Client: The target is a pentapeptide repeat-containing protein from Gammaproteobacteria: MNSADLSKILEEHKVWITSMHESGSRADLCGANLRGANLRDADLRGADLRGANLRDADLRGADLRDADLRGADLRGADLPDLTFVILGEKYFISITNGEYVRAGCQNHTVEEWRKYSKHEIAEMDGRKALKFYPRLLSIIDFYLGAGEWPDWVKNDGEE

The starting minibinder is: MGKIIKAIRLEFKDSNGEDRVITVYVDEDSNIWVEFEGELYSLEDALPVLEEKGLSIVLVEPRGEIKVLVFSEDDELIPAKVEDVDVN

The predicted pose of the binder on its target:
């Protein structure tokens, strides 16, 4: 992808963000070749980056909150602070800008993740979600720092 | 496997009290390799091997420091002693 095309996509995306999604266009960078791209300080909030080639890309200072990075290749990329793509889990997990955590198709803020009821987690993917949720909280704690866990998670193994 | 550029060694006790070692390597193409019980695996191939031993690992895409979590089969975080390995 050349830099002129990327710039136009990002300009439309900025309109999409600032209009609260009413005009402009969400950045559709799905499968895009962005190898070595200069995305420093880019506003990529809510962008579709699924399967993008971001090898060696410069994303320092970029805003990736609520962006979809599933399947993206980030080897060698420079990422913004408190931004992590987690490897080794059954669900795709990303943490963006210290604020959003994606687990598969579920993308929520850290604050929201720490406050869900058992019912709300069960509605996401049933028993699989219920079993995985404490592990997700452990991952969040490790990479972003310790925080509150819902009481029902701490007490669930005591029955 | 390309030339290894970074490695860390994790020492821990599993849920049975056994001493375990996992070593994680990153090669020059940013691929991740895992050494366990004397055998070397790609990350993808290591996961089921570890699972059969009641272990799993979680890590971030390497772009500087490697940070690895080890979990038991009960999804409890296992504290590990982490040592950087000299790859020269």
């Amino acid at each position: 992808m050349n830099s002129a095309d990327l710039s136009k996509i990002l300009e439309e995306h900025k309109v999409w963000i600032t209009s609260m999604h009413e005009s402009g266009s969400r950045a559709d960078l799905c499968g895009a070749n962005l190898r070595g791209a200069n995305l420093r300080d880019a506003d990529l909030r809510g962008a579709d980056l699924r399967g993008a080639n971001l090898r060696d890309a410069d994303l320092r200072g970029a805003d990736l909150r609520d962006a979809d990075l599933r399947g993206a290749d980030l080897r060698g990329a420079d990422l913004p602070d408190l931004t992590f793509v987690i490897l080794g889990e059954k669900y795709f997990i990303s943490i963006t800008n210290g604020e959003y955590v994606r687990a598969g198709c579920q993308n929520h803020t850290v604050e929201e993740w720490r406050k869900y009821s058992k019912h709300e987690i069960a509605e996401m993917d049933g028993r699989k979600a219920l079993k995985f949720y404490p592990r997700l909280l452990s991952i969040i704690d490790f990479y972003l720092g310790a925080g509150e866990w819902p009481d029902w998670v701490k007490n669930d193994g005591e029955e | 496997m390309g030339k290894i550029i970074k490695a860390i060694r994790l020492e821990f006790k599993d849920s049975n009290g056994e001493d375990r070692v996992i070593t994680v390597y990153v090669d020059e193409d940013s691929n991740i390799w895992v050494e366990f019980e004397g055998e070397l695996y790609s990350l993808e191939d290591a996961l089921p091997v570890l699972e059969e031993k009641g272990l799993s690992i979680v890590l971030v895409e390497p772009r500087g420091e490697i940070k690895v979590l080890v979990f038991s089969e009960d999804d409890e975080l296992i504290p590990a002693k982490v040592e950087d390995v000299d790859v020269n």

Consultant: Every structure and outcome we discuss is a computed prediction, with no experimental measurement behind it.

Client: The first step pairs Asn31Asp with Pro62Lys. The binder's Asn31 hydrogen-bonds to target Arg75, while Pro62 has no lasting contact. What happens?

Consultant: Predicted binding is stronger, and the pair becomes the baseline. Asp31 forms salt bridges with target Arg55 and Arg75. Lys62 lies against target Leu79 and Phe84 and hydrogen-bonds to the backbone of Pro80 and Thr83, although the binder's Glu61 loses its contacts. Either substitution could explain the gain.

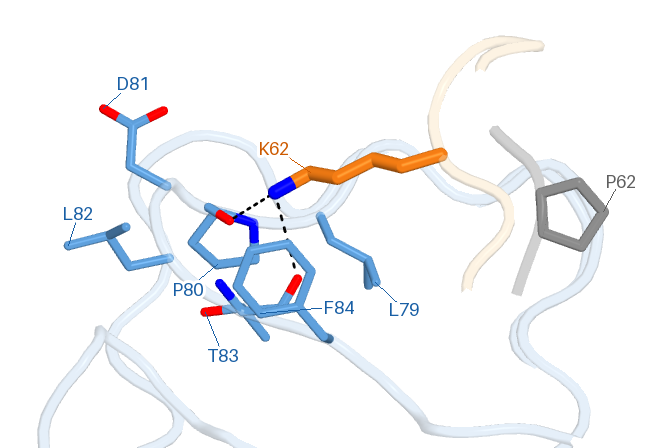
Pro62Lys beside target Leu79, Pro80, Thr83 and Phe84, with the old side chain gray, the new one orange and target residues blue. In every panel, a dashed line is a polar contact in that particular model; the text follows the consensus of the predictions, so the two can differ.

Client: What about Ile57Val? That binder strand residue only grazes target Leu87 and Gly88.

Consultant: Binding is predicted to be much weaker. Valine grazes the same residues, but binder positions 60 and 62 lose hydrogen bonds to the target. Perhaps isoleucine's extra carbon supports the strand from within the binder.

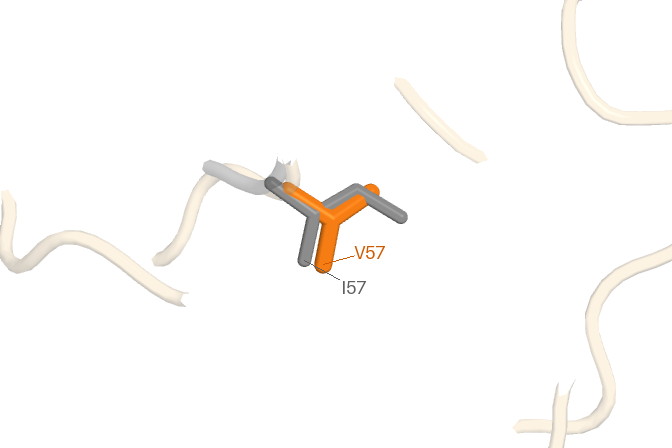
Ile57Val, with no target residue near enough to be drawn.

Client: And Val60Tyr? The binder's valine touches target Phe84, Ile86 and Tyr143, and its backbone hydrogen-bonds to Tyr143.

Consultant: That gives weaker predicted binding. Tyrosine keeps touching both aromatic residues but loses Ile86 and the hydrogen bond, and the binder's Lys62 lets go of target Thr83 and Phe84. The ring may be too bulky here.

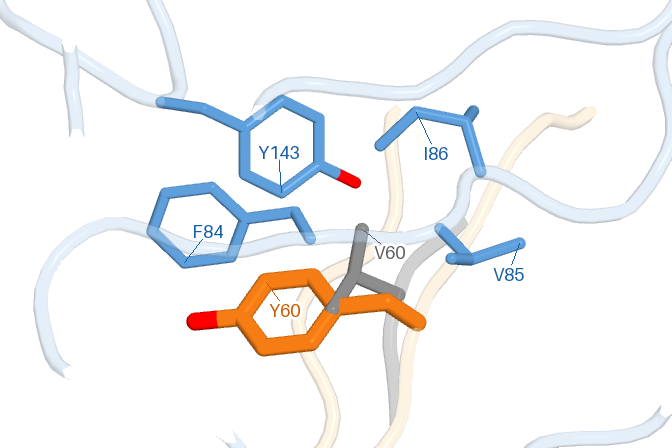
Val60Tyr with target Phe84, Ile86 and Tyr143.

Client: Suppose Val60Leu comes with Val58Tyr. The binder's Val58, on the same strand, sits against target Ile86, Glu89 and Ile139.

Consultant: Predicted binding is far weaker, and the binder cannot be placed reliably, so there are no new contacts to describe. Enlarging both valines may crowd the interface, but their effects cannot be separated.

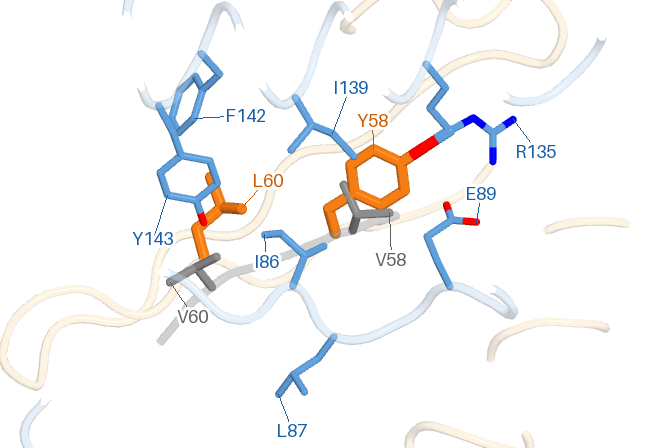
Val58Tyr and Val60Leu with target Ile86, Glu89, Ile139 and Tyr143.

Client: How does Glu51Asp fare? The glutamate, on the binder's helix, forms a salt bridge with target Lys90.

Consultant: The modelled binding is weaker. Aspartate holds no steady contact with the target, probably because it carries the same charge on a shorter arm.

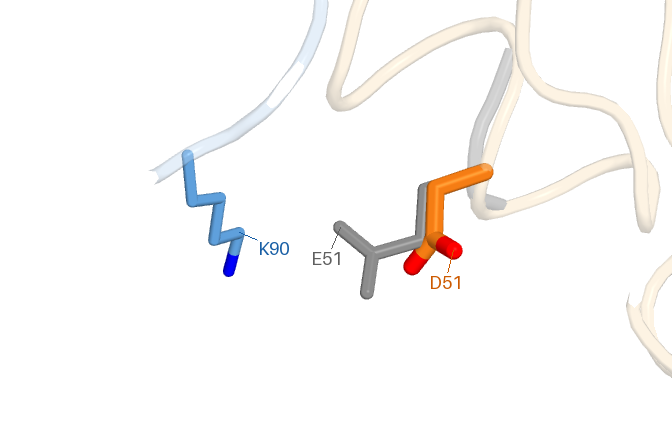
Glu51Asp with target Lys90.

Client: Next is Glu73Gln, in a binder loop that just brushes target Lys131.

Consultant: Predicted binding is essentially unchanged, and the baseline stays. Glutamine makes no persistent contact, and the lost charge apparently contributes little.

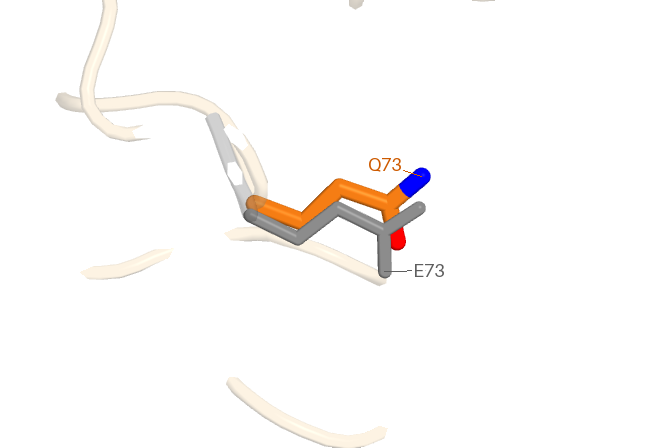
Glu73Gln, with no target residue within drawing range.

Client: What of Leu69Phe with Phe71Met? These binder residues face a target helix, Leu69 touching Ile139 and Phe142, and Phe71 touching Arg135 and Ser138.

Consultant: Together they make predicted binding much weaker, leaving no trustworthy arrangement of the complex. Both positions stay hydrophobic, so shape may be the issue, though this step cannot say which substitution matters.

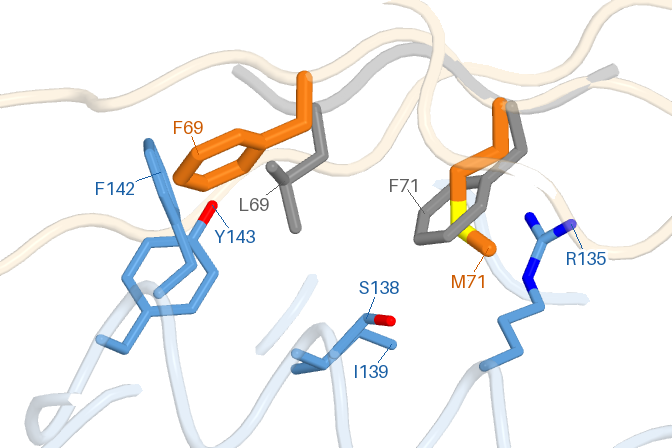
Leu69Phe and Phe71Met laid onto the baseline's pose, with target Arg135, Ser138, Ile139 and Phe142.

Client: And Leu47Ile, where the leucine on the binder's helix rests on target Gly88?

Consultant: Weaker binding is predicted. Isoleucine hardly reaches Gly88. Glycine has no side chain to meet its partner halfway, so leucine, which branches farther from the backbone, probably fits more closely.

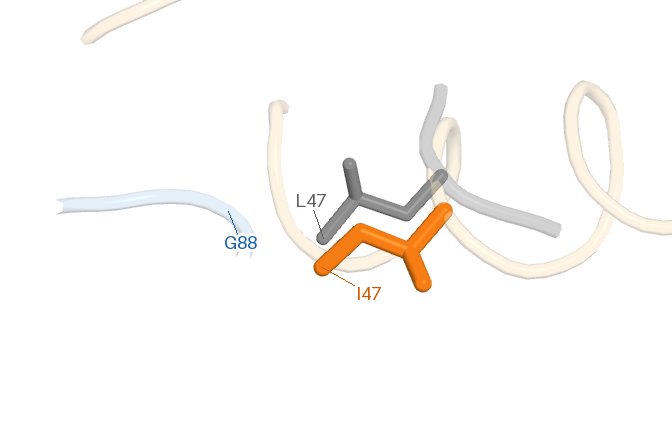
Leu47Ile with target Gly88.

Client: Now Val60Ser. The binder's valine still contacts target Phe84, Ile86 and Tyr143, with its backbone hydrogen bond to Tyr143.

Consultant: Predicted binding is much stronger, making this the baseline. Serine gives up Phe84 and Ile86 but keeps the backbone bond and adds its own hydrogen bond to Tyr143. The binder's Leu69 now reaches Tyr143 too, while its Glu51 loses the salt bridge and Lys67 a backbone hydrogen bond. A small polar side chain probably lets the target's tyrosine settle closer while partnering its hydroxyl.

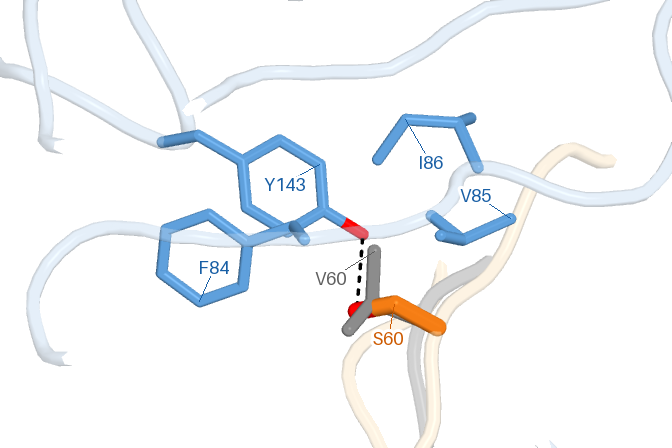
Val60Ser with target Phe84, Ile86 and Tyr143.

Client: What does Phe71Tyr do? In this baseline, the binder's ring lies against target Arg135, Ser138 and Ile139.

Consultant: It leaves predicted binding weaker. Tyrosine stays on Arg135 and hydrogen-bonds to Ser138, but loses Ile139. The binder's Leu69 also parts from target Tyr143, and its Asp75 from target Lys131. Accommodating the hydroxyl may cost more in fit than the new bond repays.

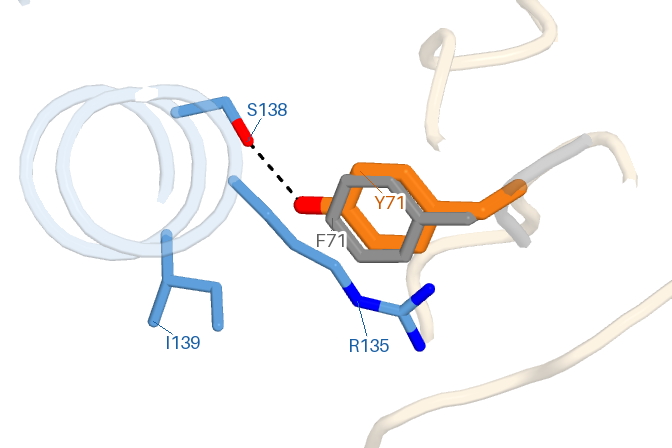
Phe71Tyr with target Arg135, Ser138 and Ile139.

Client: Then Asp31Asn with Lys62Val? The binder's Asp31 has a salt bridge to target Arg75, and its Lys62 touches target Leu79 and Phe84 and bonds to the backbone of Pro80 and Thr83.

Consultant: The prediction shows about the same binding, so the baseline holds. Asn31 hydrogen-bonds to Arg75, and Val62 keeps the nonpolar contacts without the backbone bonds. Neither charge seems essential, although opposing effects could cancel.

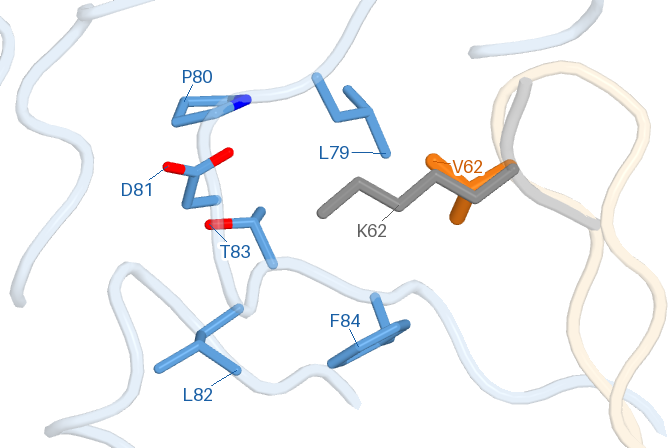
Lys62Val with target Leu79, Pro80, Thr83 and Phe84.

Client: How about Leu59Ala? The binder's leucine leans on target Leu87, and their backbones are hydrogen-bonded.

Consultant: Binding comes out stronger in the prediction, and Ala59 joins the baseline. The side-chain contact goes, but the backbone pairing remains. The binder's Val58 gains target Gly88, and its Ser60 gains target Ile86 while losing the backbone bond to Tyr143. Less bulk plausibly lets the two strands sit closer.

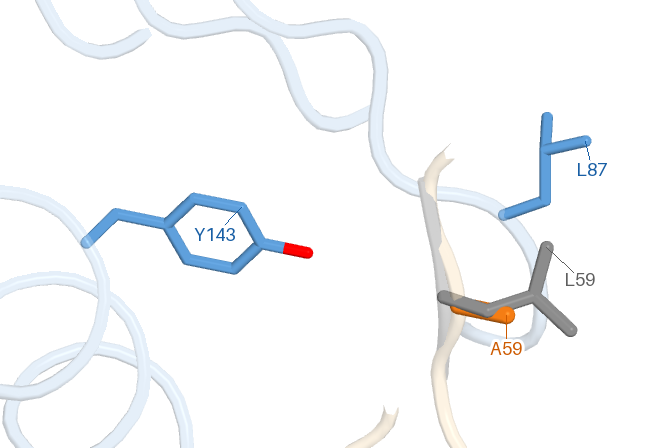
Leu59Ala with target Leu87 and Tyr143.

Client: Consider Ile32Arg with Leu43Phe. The binder's Ile32 skims target Leu87, and its Leu43 presses against it.

Consultant: Predicted binding is far weaker. Both new side chains touch Leu87, and Phe43 also reaches target Gly88, yet binder positions 58, 60 and 62 all lose contacts. The added bulk may push that strand away, though neither substitution can be singled out.

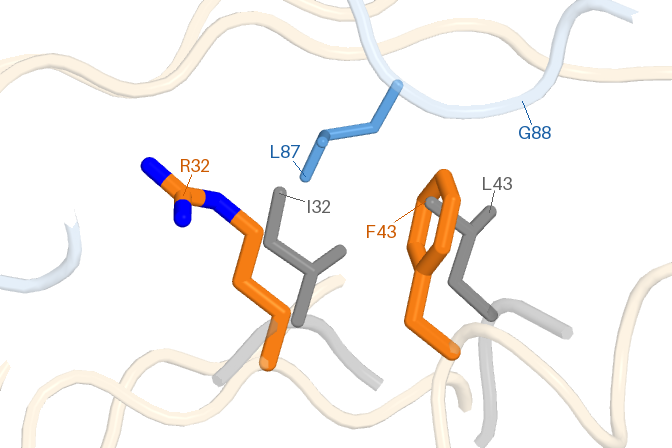
Leu43Phe and Ile32Arg with target Leu87 and Gly88.

Client: And Asp29Gln with Ser60Trp? The binder's Asp29 hydrogen-bonds through its backbone to target Arg55, while its Ser60 touches target Ile86 and bonds to Tyr143.

Consultant: Much weaker binding is expected. Gln29 only brushes target Arg55 and Arg75. Trp60 meets target Phe84 and Tyr143 but loses Ile86 and the hydrogen bond, and neighbouring contacts rearrange. Crowding would fit the earlier tyrosine result, but Gln29 may share responsibility.

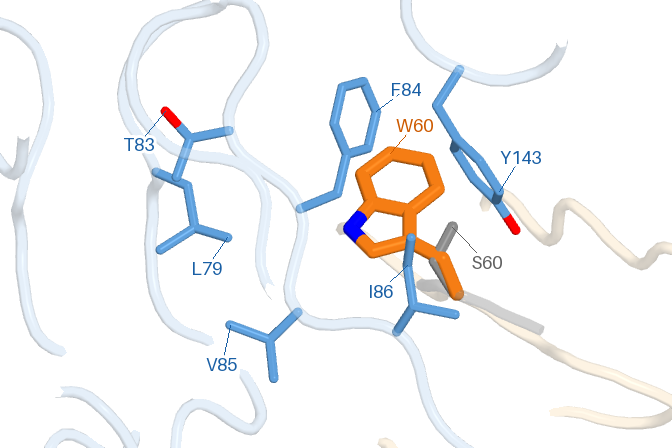
Ser60Trp with target Phe84, Ile86 and Tyr143.

Client: What about Lys62Leu alone? The binder's lysine still touches target Leu79 and Phe84 and bonds to the backbone of Pro80 and Thr83.

Consultant: Predicted binding hardly moves, and Lys62 stays. Leucine retains only Leu79, while the binder's Arg63 gains a contact with target Asp78. Lysine, valine and leucine all touch Leu79, suggesting that their carbon atoms matter more here than lysine's amino group.

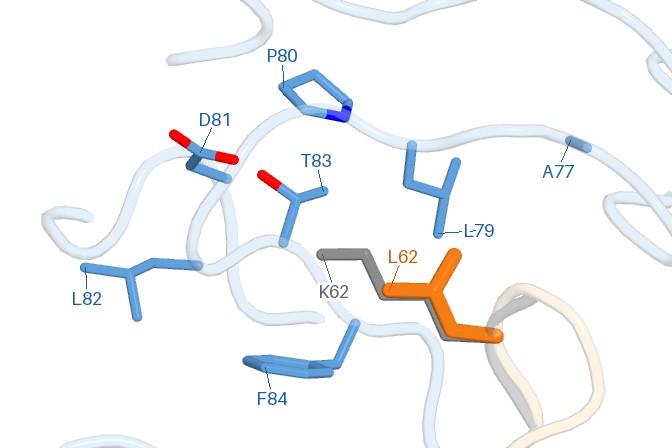
Lys62Leu with target Leu79, Pro80, Thr83 and Phe84.

Client: And Leu69Phe by itself? The binder's leucine now nestles among target Ile139, Phe142 and Tyr143.

Consultant: The result is much weaker predicted binding. Phenylalanine touches the same residues, but the binder's Val58 loses target Gly88 and Ile139, and its Ser60 loses target Ile86. The ring probably props the surfaces apart, which could also explain the earlier result with Phe71Met.

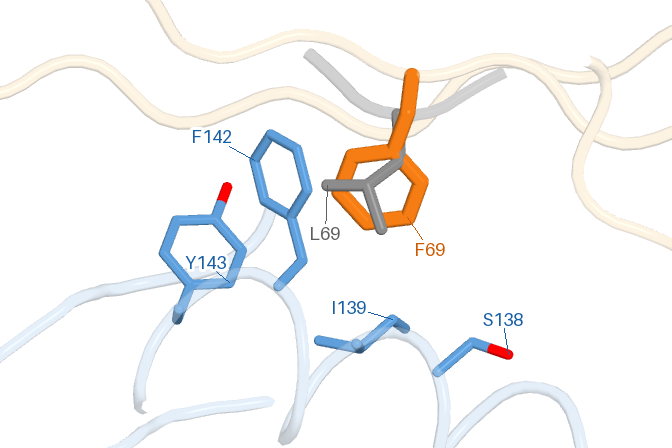
Leu69Phe with target Ile139, Phe142 and Tyr143.

Client: What happens with Leu43Glu, at the binder's contact with target Leu87?

Consultant: The computed binding is far weaker. Glutamate makes only glancing contact with target Leu87 and Gly88, and a charge likely suits that nonpolar patch poorly. Farther away, the binder's Arg63 loses its bond to the backbone of target Leu79 and lies near the like-charged target Arg60.

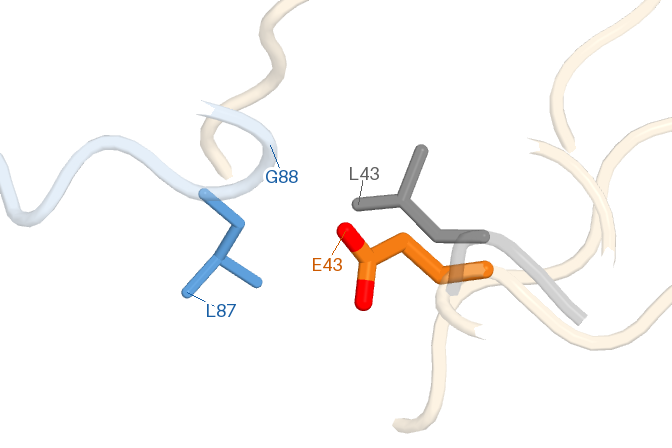
Leu43Glu with target Leu87 and Gly88.

Client: And Asp75Lys? This binder loop residue lies against target Arg135 and forms salt bridges with it and Lys131.

Consultant: Predicted binding becomes much weaker. Lysine still touches Arg135, but the salt bridges vanish, and binder Val58 and Leu69 lose contacts too. Placing a positive charge beside positive target residues is the likely cause.

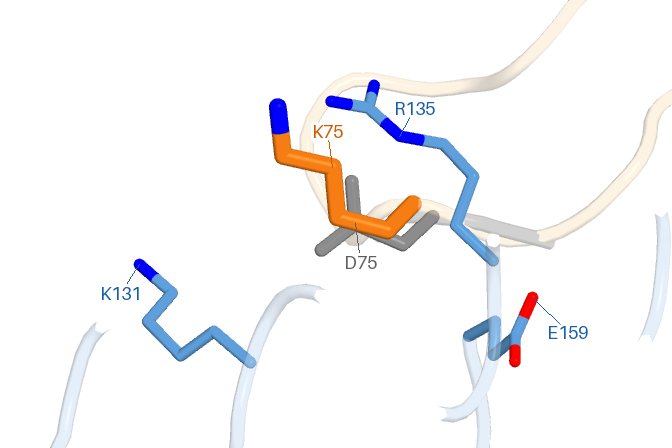
Asp75Lys with target Lys131 and Arg135.

Client: Which design is best overall?

Consultant: It carries Asn31Asp, Leu59Ala, Val60Ser and Pro62Lys. Its predicted binding is much stronger than the starting design's, and its interface is modelled with confidence. The sequence is: MGKIIKAIRLEFKDSNGEDRVITVYVDEDSDIWVEFEGELYSLEDALPVLEEKGLSIVASEKRGEIKVLVFSEDDELIPAKVEDVDVN

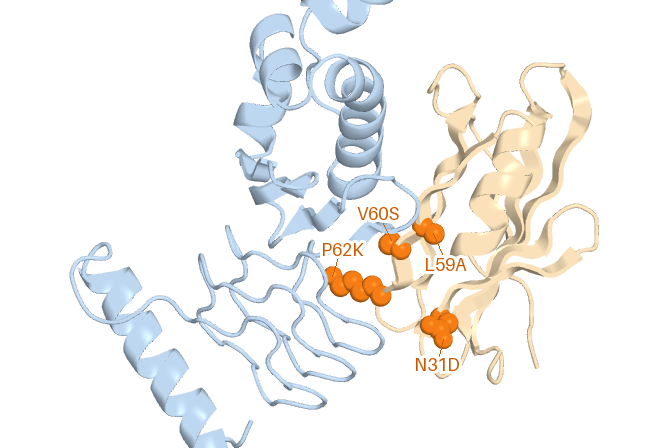
The whole final complex, with the target pale blue, the binder pale orange and side chains that differ from the start as orange spheres.

Client: So what does this target want from a binder?

Consultant: The predictions favor a binder strand fitted closely against the target's Phe84 to Leu87 strand and its Tyr143. That means Val58 for nonpolar contact, a small Ala59 paired by its backbone with target Leu87, and a small polar Ser60 bonding to target Tyr143. Binder position 62 accepts lysine, leucine or valine against target Leu79, and Ile57 is preferred to valine despite its faint contact.

Around that strand, they favor binder Leu43 and Leu47 over target Leu87 and Gly88, and binder Leu69 and Phe71 against the target helix from Arg135 to Tyr143. Binder Asp75 complements target Lys131 and Arg135, while either aspartate or asparagine at binder position 31 can partner target Arg75.

They disfavor aromatic bulk at binder positions 60 and 69, an acid at 43 and a positive charge at 75. Even conservative substitutions at 47, 51 and 71 weaken predicted binding, and a new contact is a poor trade when it loosens the fit of its neighbours.